# Substitutions in an antibody Fv modelled against a Bastillevirinae DUF5405 domain-containing protein

Target, the DUF5405 domain-containing protein from Bastillevirinae: MNIQLNENYKLTSDQHNVILNRKNKKKEDNPNTEDTYSAIAFYPNLEQACNGLIDKEIRLSEATSIEQLVNDMTKLKDEIVVAIKESGGK

Starting Fv, numbered sequentially along each chain: VH: QVQLVESGAEVKKPGSSVKVSCKASGGDFYNFAISWVRQAPGQGPEWMGGIRLIDGETKYAPKFQGRVTITADDFAGTVYMELSSLRSEDTAMYYCAKLLFDFNFDDPDVWGKGTTVTVSS VL: QSVLTQPPSVSAAPGQKVTISCSGSSSNIEDGYVSWYQQLPGTAPKLLIYDDDKRLSGIPDRFSGSKSGTSATLGITGLQTGDEADYYCGTDDSSLNLPGVFGGGTKLTVL

Backbone model:
């Protein structure tokens, strides 16, 4: 499995897990380098991985109001759904 | 909400060992990486080591390699840190912490209240 | 000792702005991700800033982080007496193979 969810996250898999990966920062002087990612969580299935990402992003959010937070999380949810559909997942 | 509680304060003699526990509650314990960080009086924090709970992988700071052992009991939701061959310089507050991004041993996010280990003759 | 250098103390009046510096190297601050911690007296450190300049959920926007080269800065505006604490920078260090190195801390006094 290798599903790019959005600009910052992708899902990979091993024999037992769905792996949530987060994009590393690039050095500013070399814009031609390939993006790299680091694993940040392991889940038993795709549904739990997607829910886990939403929970993590709530913790990381700089939103200053509940309305902004809900809007941001709705956008993230929509990106996840689109990415899964485009990868041929169900 | 994740909460971490270390075991109680200890007073030890030089040359002995100490084993501190850290009980986690709330959250998804399976995905946690737990680090141990100590803070001597008047000094900044010092990272000692950590454990990734999904596979039990450990990492130790070179300064503590050979003296520190970190283990976990998945069913008890508890992580242990044992420090051997204690010296007066090991007198500090000891914290367990859940890491922000987990598996690459990153920033401590949720910290326990800490427990004091005092080493004196 | 600490591979990250912070001033031992800073002070300012309520309502003012203060900055706290953190100096390191290419193997830590420049190449890594800087975090900032607040430690109130008698408590554990609290993570404020991660990824150089991002606030965790619930942290007021009067706290800000920035990084340039091998230096990082924590800014605090609209100082309150409750901000009186020790502040630590932290980052990973690739040359020491350490995921966490911390500064020696800066005591902020609000006068």
């Amino acid at each position: 499995m290798n599903i790019q969810l959005n600009e910052n996250y992708k899902l990979t898999s091993d024999q037992h897990n769905v792996i949530l990966n987060r994009k590393n920062k690039k050095k500013e002087d070399n814009p031609n380098t390939e993006d790299t990612y680091s694993a940040i969580a392991f889940y038993p299935n795709l549904e739990q991985a997607c829910n886990g990402l939403i929970d993590k992003e709530i913790r990381l959010s700089e939103a200053t109001s509940i309305e902004q937070l809900v809007n941001d999380m709705t956008k993230l949810k929509d990106e996840i759904v689109v990415a899964i559909k485009e990868s041929g997942g169900k | 909400q994740v909460q971490l509680v270390e075991s109680g304060a200890e007073v030890k003699k030089p040359g002995s060992s100490v084993k501190v526990s850290c009980k986690a509650s709330g959250g998804d314990f399976y995905n946690f990486a737990i680090s141990w960080v100590r803070q001597a009086p008047g000094q900044g924090p010092e990272w000692m080591g950590g454990i990734r709970l999904i596979d039990g992988e450990t990492k130790y700071a070179p300064k503590f390699q050979g003296r520190v052992t970190i283990t976990a009991d998945d069913f008890a939701g508890t992580v242990y840190m044992e420090l051997s061959s204690l010296r007066s310089e090991d007198t500090a507050m000891y914290y367990c912490a859940k890491l922000l991004f987990d598996f690459n041993f990153d920033d401590p996010d949720v910290w326990g209240k800490g427990t004091t280990v005092t080493v004196s003759s | 000792q600490s591979v990250l250098t912070q001033p031992p103390s800073v002070s300012a009046a309520p309502g003012q702005k203060v900055t706290i510096s953190c100096s390191g190297s290419s193997s830590n601050i420049e190449d890594g991700y800087v975090s900032w911690y607040q430690q109130l007296p008698g408590t554990a450190p609290k993570l404020l800033i991660y990824d150089d300049d991002k606030r965790l959920s619930g942290i007021p926007d009067r706290f800000s982080g920035s990084k340039s080269g091998t230096s990082a800065t924590l800014g605090i505006t609209g100082l309150q007496t409750g901000d009186e604490a020790d502040y630590y920078c932290g980052t990973d260090d690739s040359s020491l193979n350490l995921p966490g190195v911390f500064g020696g801390g800066t005591k902020l006094t609000v006068l």

All structures and binding effects described here are computed predictions, not measurements.

## VL Ser57Phe

The VL Ser57Phe variant's predicted grip on the target is tighter than that of the starting design. In CDR-L2, Ser57 rests against target Arg59 and shares a main-chain hydrogen bond with it. Phe57 keeps both interactions, adds a main-chain bond to target Ser61, and packs against Ser61 and Leu69. The ring probably helps by covering nonpolar surface that serine cannot reach. This candidate becomes the reference.

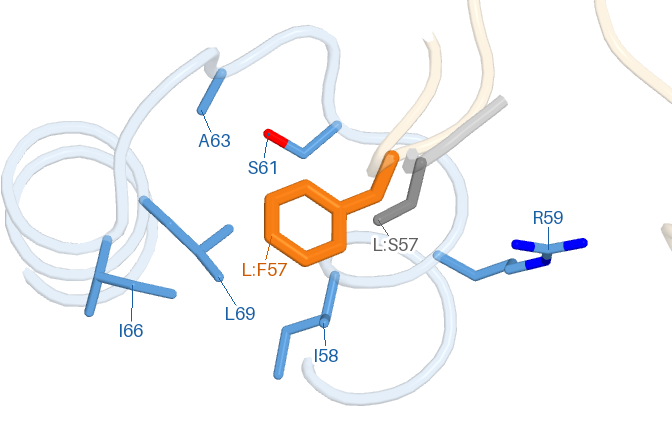
VL Ser57Phe near target Arg59, Ser61 and Leu69, with the old side chain gray, the new one orange and target residues blue. These views use one predicted model apiece and draw its polar contacts as dashes; the text goes by what most predictions agree on, which may be fewer bonds.

## VH Leu100Tyr

After VH Leu100Tyr, the predicted affinity is much lower. Leu100, in CDR-H3, lies against target Leu60, whereas the tyrosine variant cannot be placed reliably on the target. A plausible reading is that this hydrophobic contact leaves too little room for a larger side chain. Leu100 is retained.

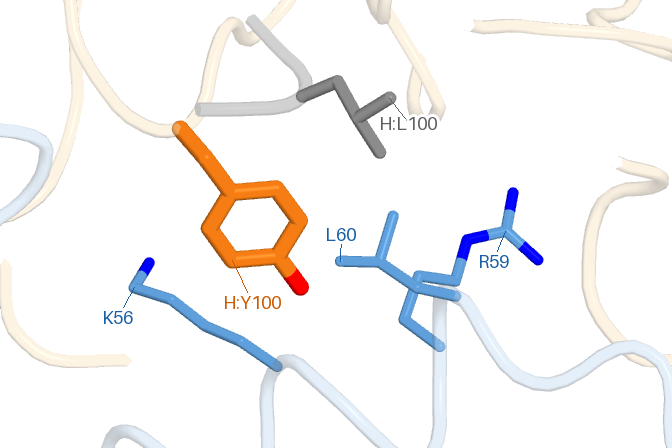
VH Leu100Tyr, superposed on the reference pose, with target Lys56, Arg59 and Leu60.

## VH Tyr30Ser

In this binder, VH Tyr30Ser leaves predicted binding about the same. Tyr30, in CDR-H1, only grazes target Asn17 and Phe42, and serine makes no lasting contact. Elsewhere, VH Asn31 loses its packing against target Phe42, while VL Phe57 reaches target Ala63. The tyrosine appears to contribute little, and the reference is unchanged.

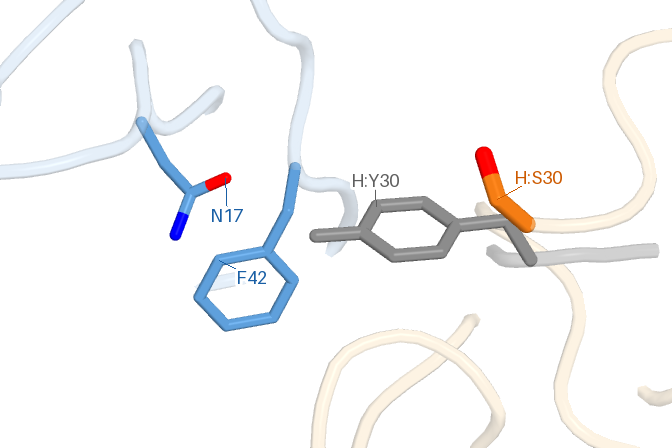
VH Tyr30Ser with target Asn17 and Phe42.

## VH Phe103Ile + VL Asp51Glu

The VH Phe103Ile + VL Asp51Glu candidate shows a predicted gain in affinity. In CDR-L2, Asp51 only brushes target Arg22 and Lys25 in the reference. The longer Glu51 forms a salt bridge with Arg22 and a backbone hydrogen bond to Lys25. In CDR-H3, Phe103 covers target Ala39, Ile40 and Phe42, but Ile103 has no persistent contact in this model.

VH Asn31, Arg52 and Phe105 gain packing against target Tyr43, Phe42 and Ser38, respectively, and the salt bridge from VH Asp102 to target Lys56 disappears. Glutamate's reach is an attractive explanation, but neither substitution is tested alone. Both enter the reference.

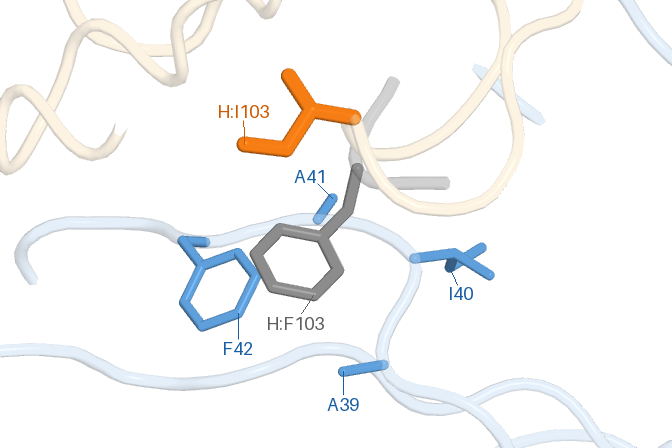
VH Phe103Ile with target Ala39, Ile40, Ala41 and Phe42.

## VH Leu100Phe + VL Lys54Ile

The VH Leu100Phe + VL Lys54Ile variant is predicted to hold the target far more loosely. In the reference, Leu100 contacts target Leu60 and makes a backbone hydrogen bond to target Lys56. Lys54, in CDR-L2, sits near the similarly charged target Arg22. Removing that charge could relieve repulsion, yet no dependable binding pose emerges. The tyrosine result casts suspicion on the ring at VH position 100, although the effects cannot be separated. Neither substitution is kept.

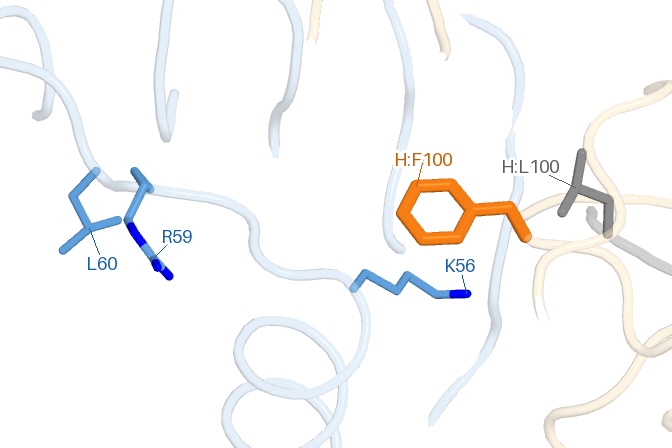
VH Leu100Phe with target Lys56, Arg59 and Leu60.

## VL Tyr50Met

After VL Tyr50Met, the computed affinity falls sharply. Framework residue Tyr50 lies against target Leu60 and hydrogen-bonds to its backbone. Methionine preserves the packing but has no hydroxyl for the bond. VH Leu100 and Phe101 also lose Leu60, and VL Tyr33 trades its hydrogen bond to the target Lys25 backbone for one to Lys23. Tyr50 therefore seems to organize the surrounding interface, and it is retained.

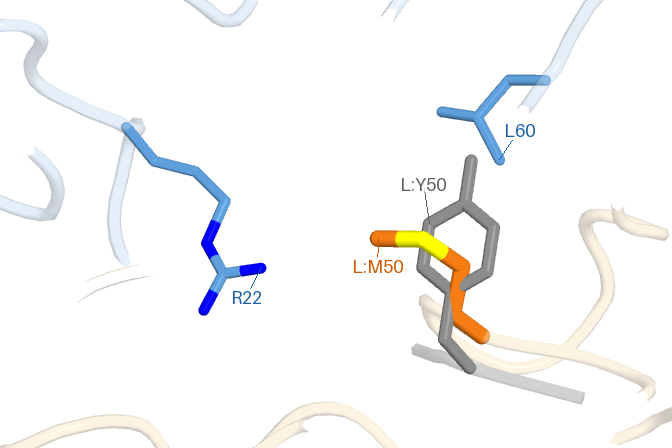
VL Tyr50Met with target Arg22 and Leu60.

## VH Asn104Met

VH Asn104Met reduces predicted binding. Neither residue at this CDR-H3 position holds a consistent target contact in these models, although Asn104 bonds to the target Ala39 backbone in the starting design. VH Asn31, Arg52 and Phe105 lose their recently gained packing, and VH Asp102 regains target Lys56. These shifts do not clearly explain the loss, which may reflect a change in loop shape. Asn104 stays.

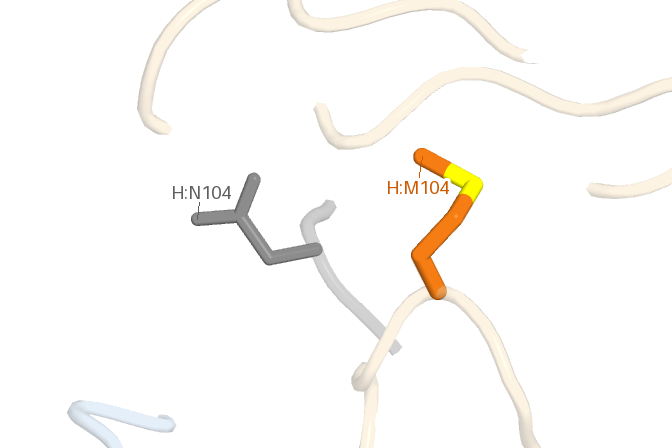
VH Asn104Met, with no target residue near enough to be drawn.

## VH Arg52Met + VH Leu100Arg

The VH Arg52Met + VH Leu100Arg candidate shows a large predicted loss in affinity. In the reference, Arg52 of CDR-H2 packs against target Phe42, and Leu100 against target Leu60. The variant has no reliable pose. Like tyrosine and phenylalanine, arginine is larger than leucine, and it would also bring positive charge near target Lys56 and Arg59. The part played by Arg52Met is unresolved, and the reference stands.

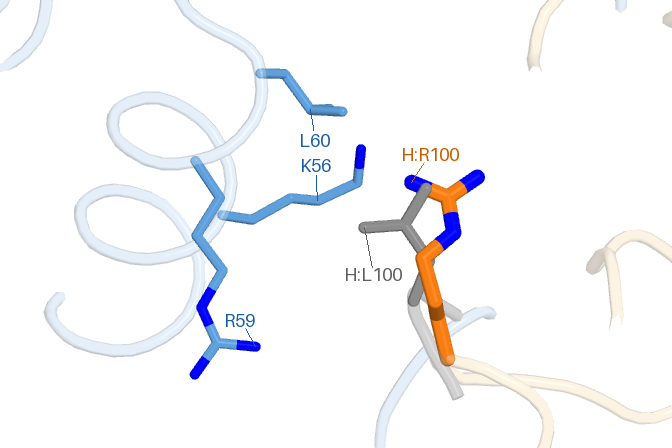
VH Leu100Arg with target Lys56, Arg59 and Leu60.

## VL Gly32Pro

The VL Gly32Pro variant's modelled grip is about as tight as before. Gly32, in CDR-L1, has no stable target contact, and proline only skims target Lys25. VH Ile103 gains packing against target Ala39 and Ile40. The shifts at VH Asn31, Arg52, Asp102 and Phe105 seen with Asn104Met recur, so they are a poor guide to affinity on their own. Proline appears tolerated but is not adopted.

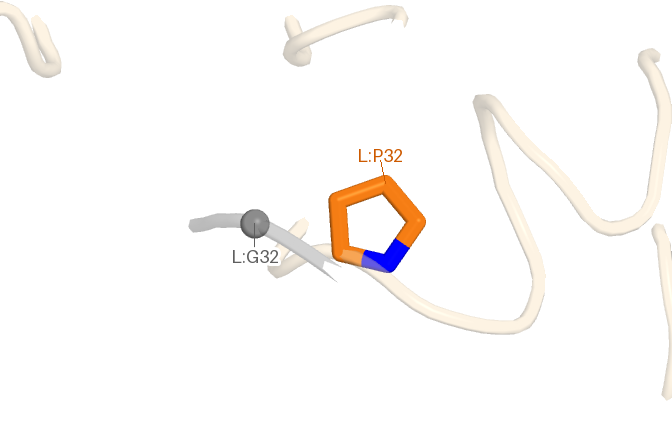
VL Gly32Pro, with no target residue within drawing range.

## VL Asp52Ala

After VL Asp52Ala, the expected affinity is lower. Asp52, in CDR-L2, forms a salt bridge with target Lys25, which the small, neutral alanine cannot replace. VL Tyr33 also loses both its packing and its hydrogen bond with Lys25. The aspartate may thus hold this loop lysine where the tyrosine can engage it. Asp52 is retained.

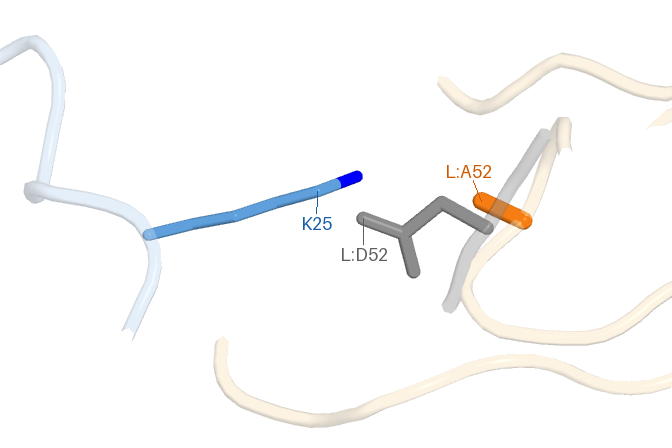
VL Asp52Ala with target Lys25.

## VL Leu56Tyr

In this binder, VL Leu56Tyr greatly reduces predicted binding. Leu56, in CDR-L2, fits against target Arg59 and Leu60, whereas the tyrosine variant yields no trustworthy pose. A rigid ring may be too bulky for a space that suits leucine. The reference is unchanged.

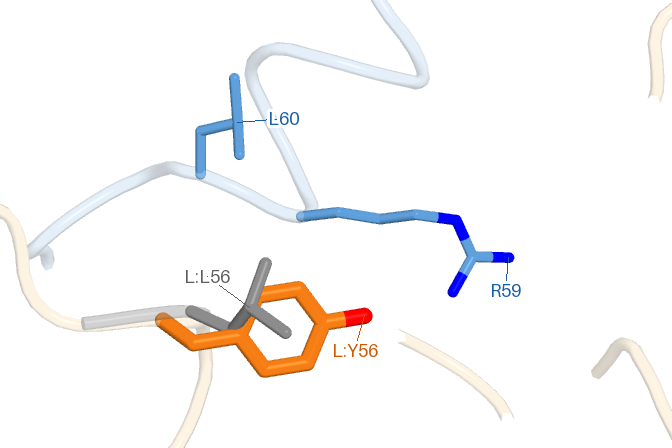
VL Leu56Tyr with target Arg59 and Leu60.

## VH Asn31Ser

The VH Asn31Ser candidate shows a steep drop in computed affinity. In the reference, Asn31 of CDR-H1 lies against target Tyr43 and hydrogen-bonds to target Gln48. Serine loses the bond and makes only glancing contact with Tyr43, presumably because it is shorter and lacks the amide. Asn31 stays.

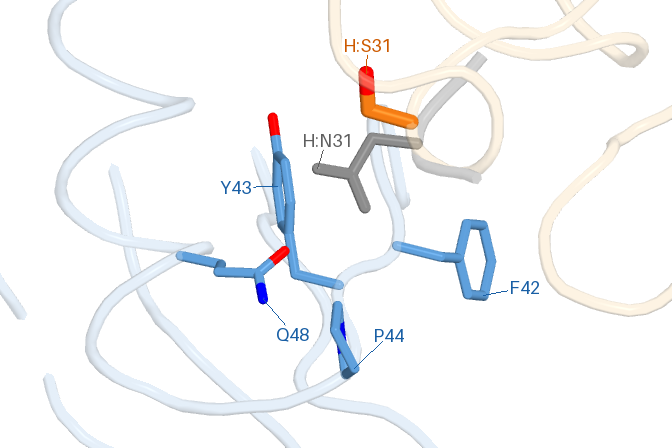
VH Asn31Ser with target Phe42, Tyr43, Pro44 and Gln48.

## VH Leu99Ser

The VH Leu99Ser variant is predicted to grip the target more tightly. Neither residue at this CDR-H3 position makes sustained target contact. However, VH Ile103 now packs against target Ala39 and forms a main-chain hydrogen bond with target Ile40, while VH Asp102 regains its salt bridge to target Lys56. VH Asn31, Arg52 and Phe101 give up packing against target Tyr43, Phe42 and Ile40, respectively. The benefit is probably indirect, with the smaller residue letting the loop settle differently. This candidate becomes the reference.

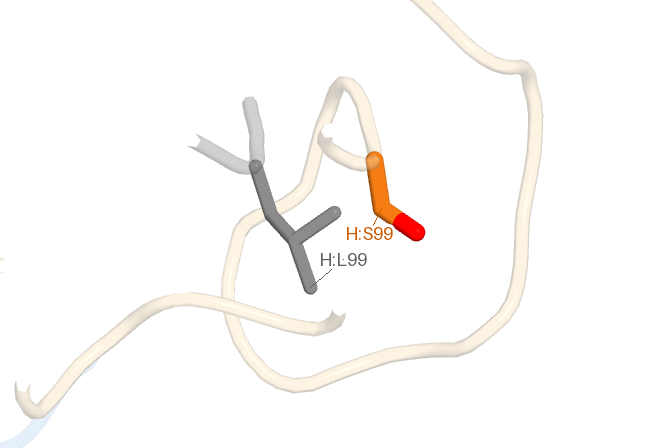
VH Leu99Ser, with no target residue close enough to appear.

## VH Ile54Val + VL Leu56Phe

After VH Ile54Val + VL Leu56Phe, the predicted affinity is far lower. Val54, in CDR-H2, keeps isoleucine's contact with target Phe42. Phe56, however, loses leucine's contact with target Leu60 and only grazes Arg59. Neighboring VL Phe57 also loses its main-chain bonds to target Arg59 and Ser61. Together with Leu56Tyr, this suggests that a ring fits poorly at VL position 56, though valine may contribute. Neither substitution is kept.

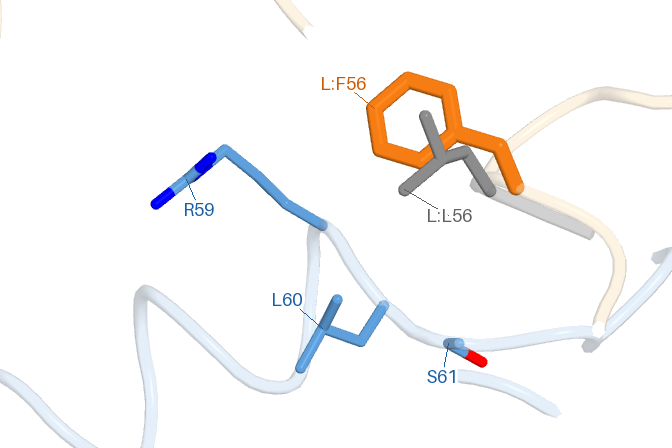
VL Leu56Phe with target Arg59, Leu60 and Ser61.

## VH Ile103Asp

VH Ile103Asp strongly reduces modelled binding. Ile103 covers target Ala39, Ile40 and Phe42 and pairs with the Ile40 main chain, whereas aspartate keeps only the packing against Ile40. Hydrogen bonds from VH Asn104 to target Ala39 and from VH Leu100 to target Lys56 also vanish. A carboxylate is probably costly on this nonpolar strand, which accepts both phenylalanine and isoleucine. Ile103 is retained.

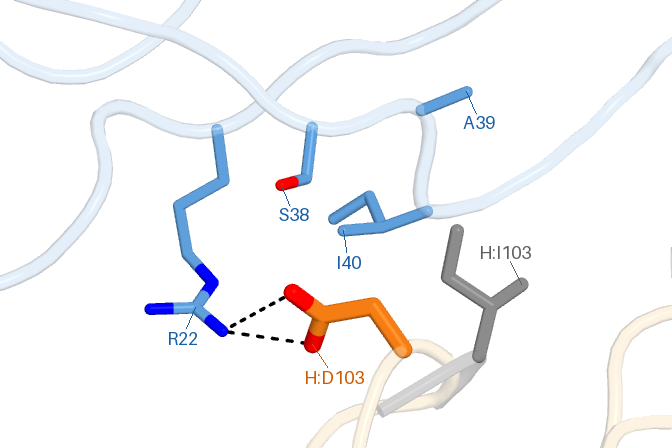
VH Ile103Asp, with the reference superposed on the variant's pose, near target Arg22, Ser38, Ala39 and Ile40.

## VH Leu99Ser + VH Phe103Ile + VL Asp51Glu + VL Ser57Phe

The best design overall carries these substitutions. Its interface is modelled with confidence, and its predicted binding is much stronger than that of the starting Fv.

Final sequence: VH: QVQLVESGAEVKKPGSSVKVSCKASGGDFYNFAISWVRQAPGQGPEWMGGIRLIDGETKYAPKFQGRVTITADDFAGTVYMELSSLRSEDTAMYYCAKSLFDINFDDPDVWGKGTTVTVSS VL: QSVLTQPPSVSAAPGQKVTISCSGSSSNIEDGYVSWYQQLPGTAPKLLIYEDDKRLFGIPDRFSGSKSGTSATLGITGLQTGDEADYYCGTDDSSLNLPGVFGGGTKLTVL

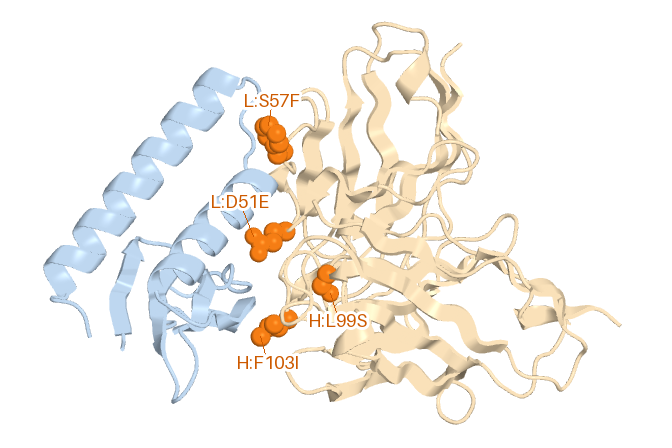
The final complex, with the target pale blue, the binder pale orange and substituted side chains as orange spheres.

## What the predictions favor

Around target Arg59 and Leu60, the predictions favor leucine at VH 100 and VL 56, and tyrosine with its hydrogen-bonding hydroxyl at VL 50. An aromatic ring is favored at VL 57, where it reaches target Leu69. VH Phe101 adds packing against Leu60.

The target's basic residues are met by acidic side chains: VL Glu51 at Arg22, VL Asp52 and Asp53 at Lys25, VH Asp102 at Lys56, and VH Asp109 at Arg59. VL Arg55 pairs with target Glu62.

Along the target strand from Ala39 to Tyr43, the models prefer a hydrophobic residue at VH 103 and asparagine at VH 31 and 104, supported indirectly by a small serine at VH 99. They disfavor larger side chains at VH 100 and VL 56, a carboxylate at VH 103, and removal of the polar groups of VL Tyr50 and Asp52.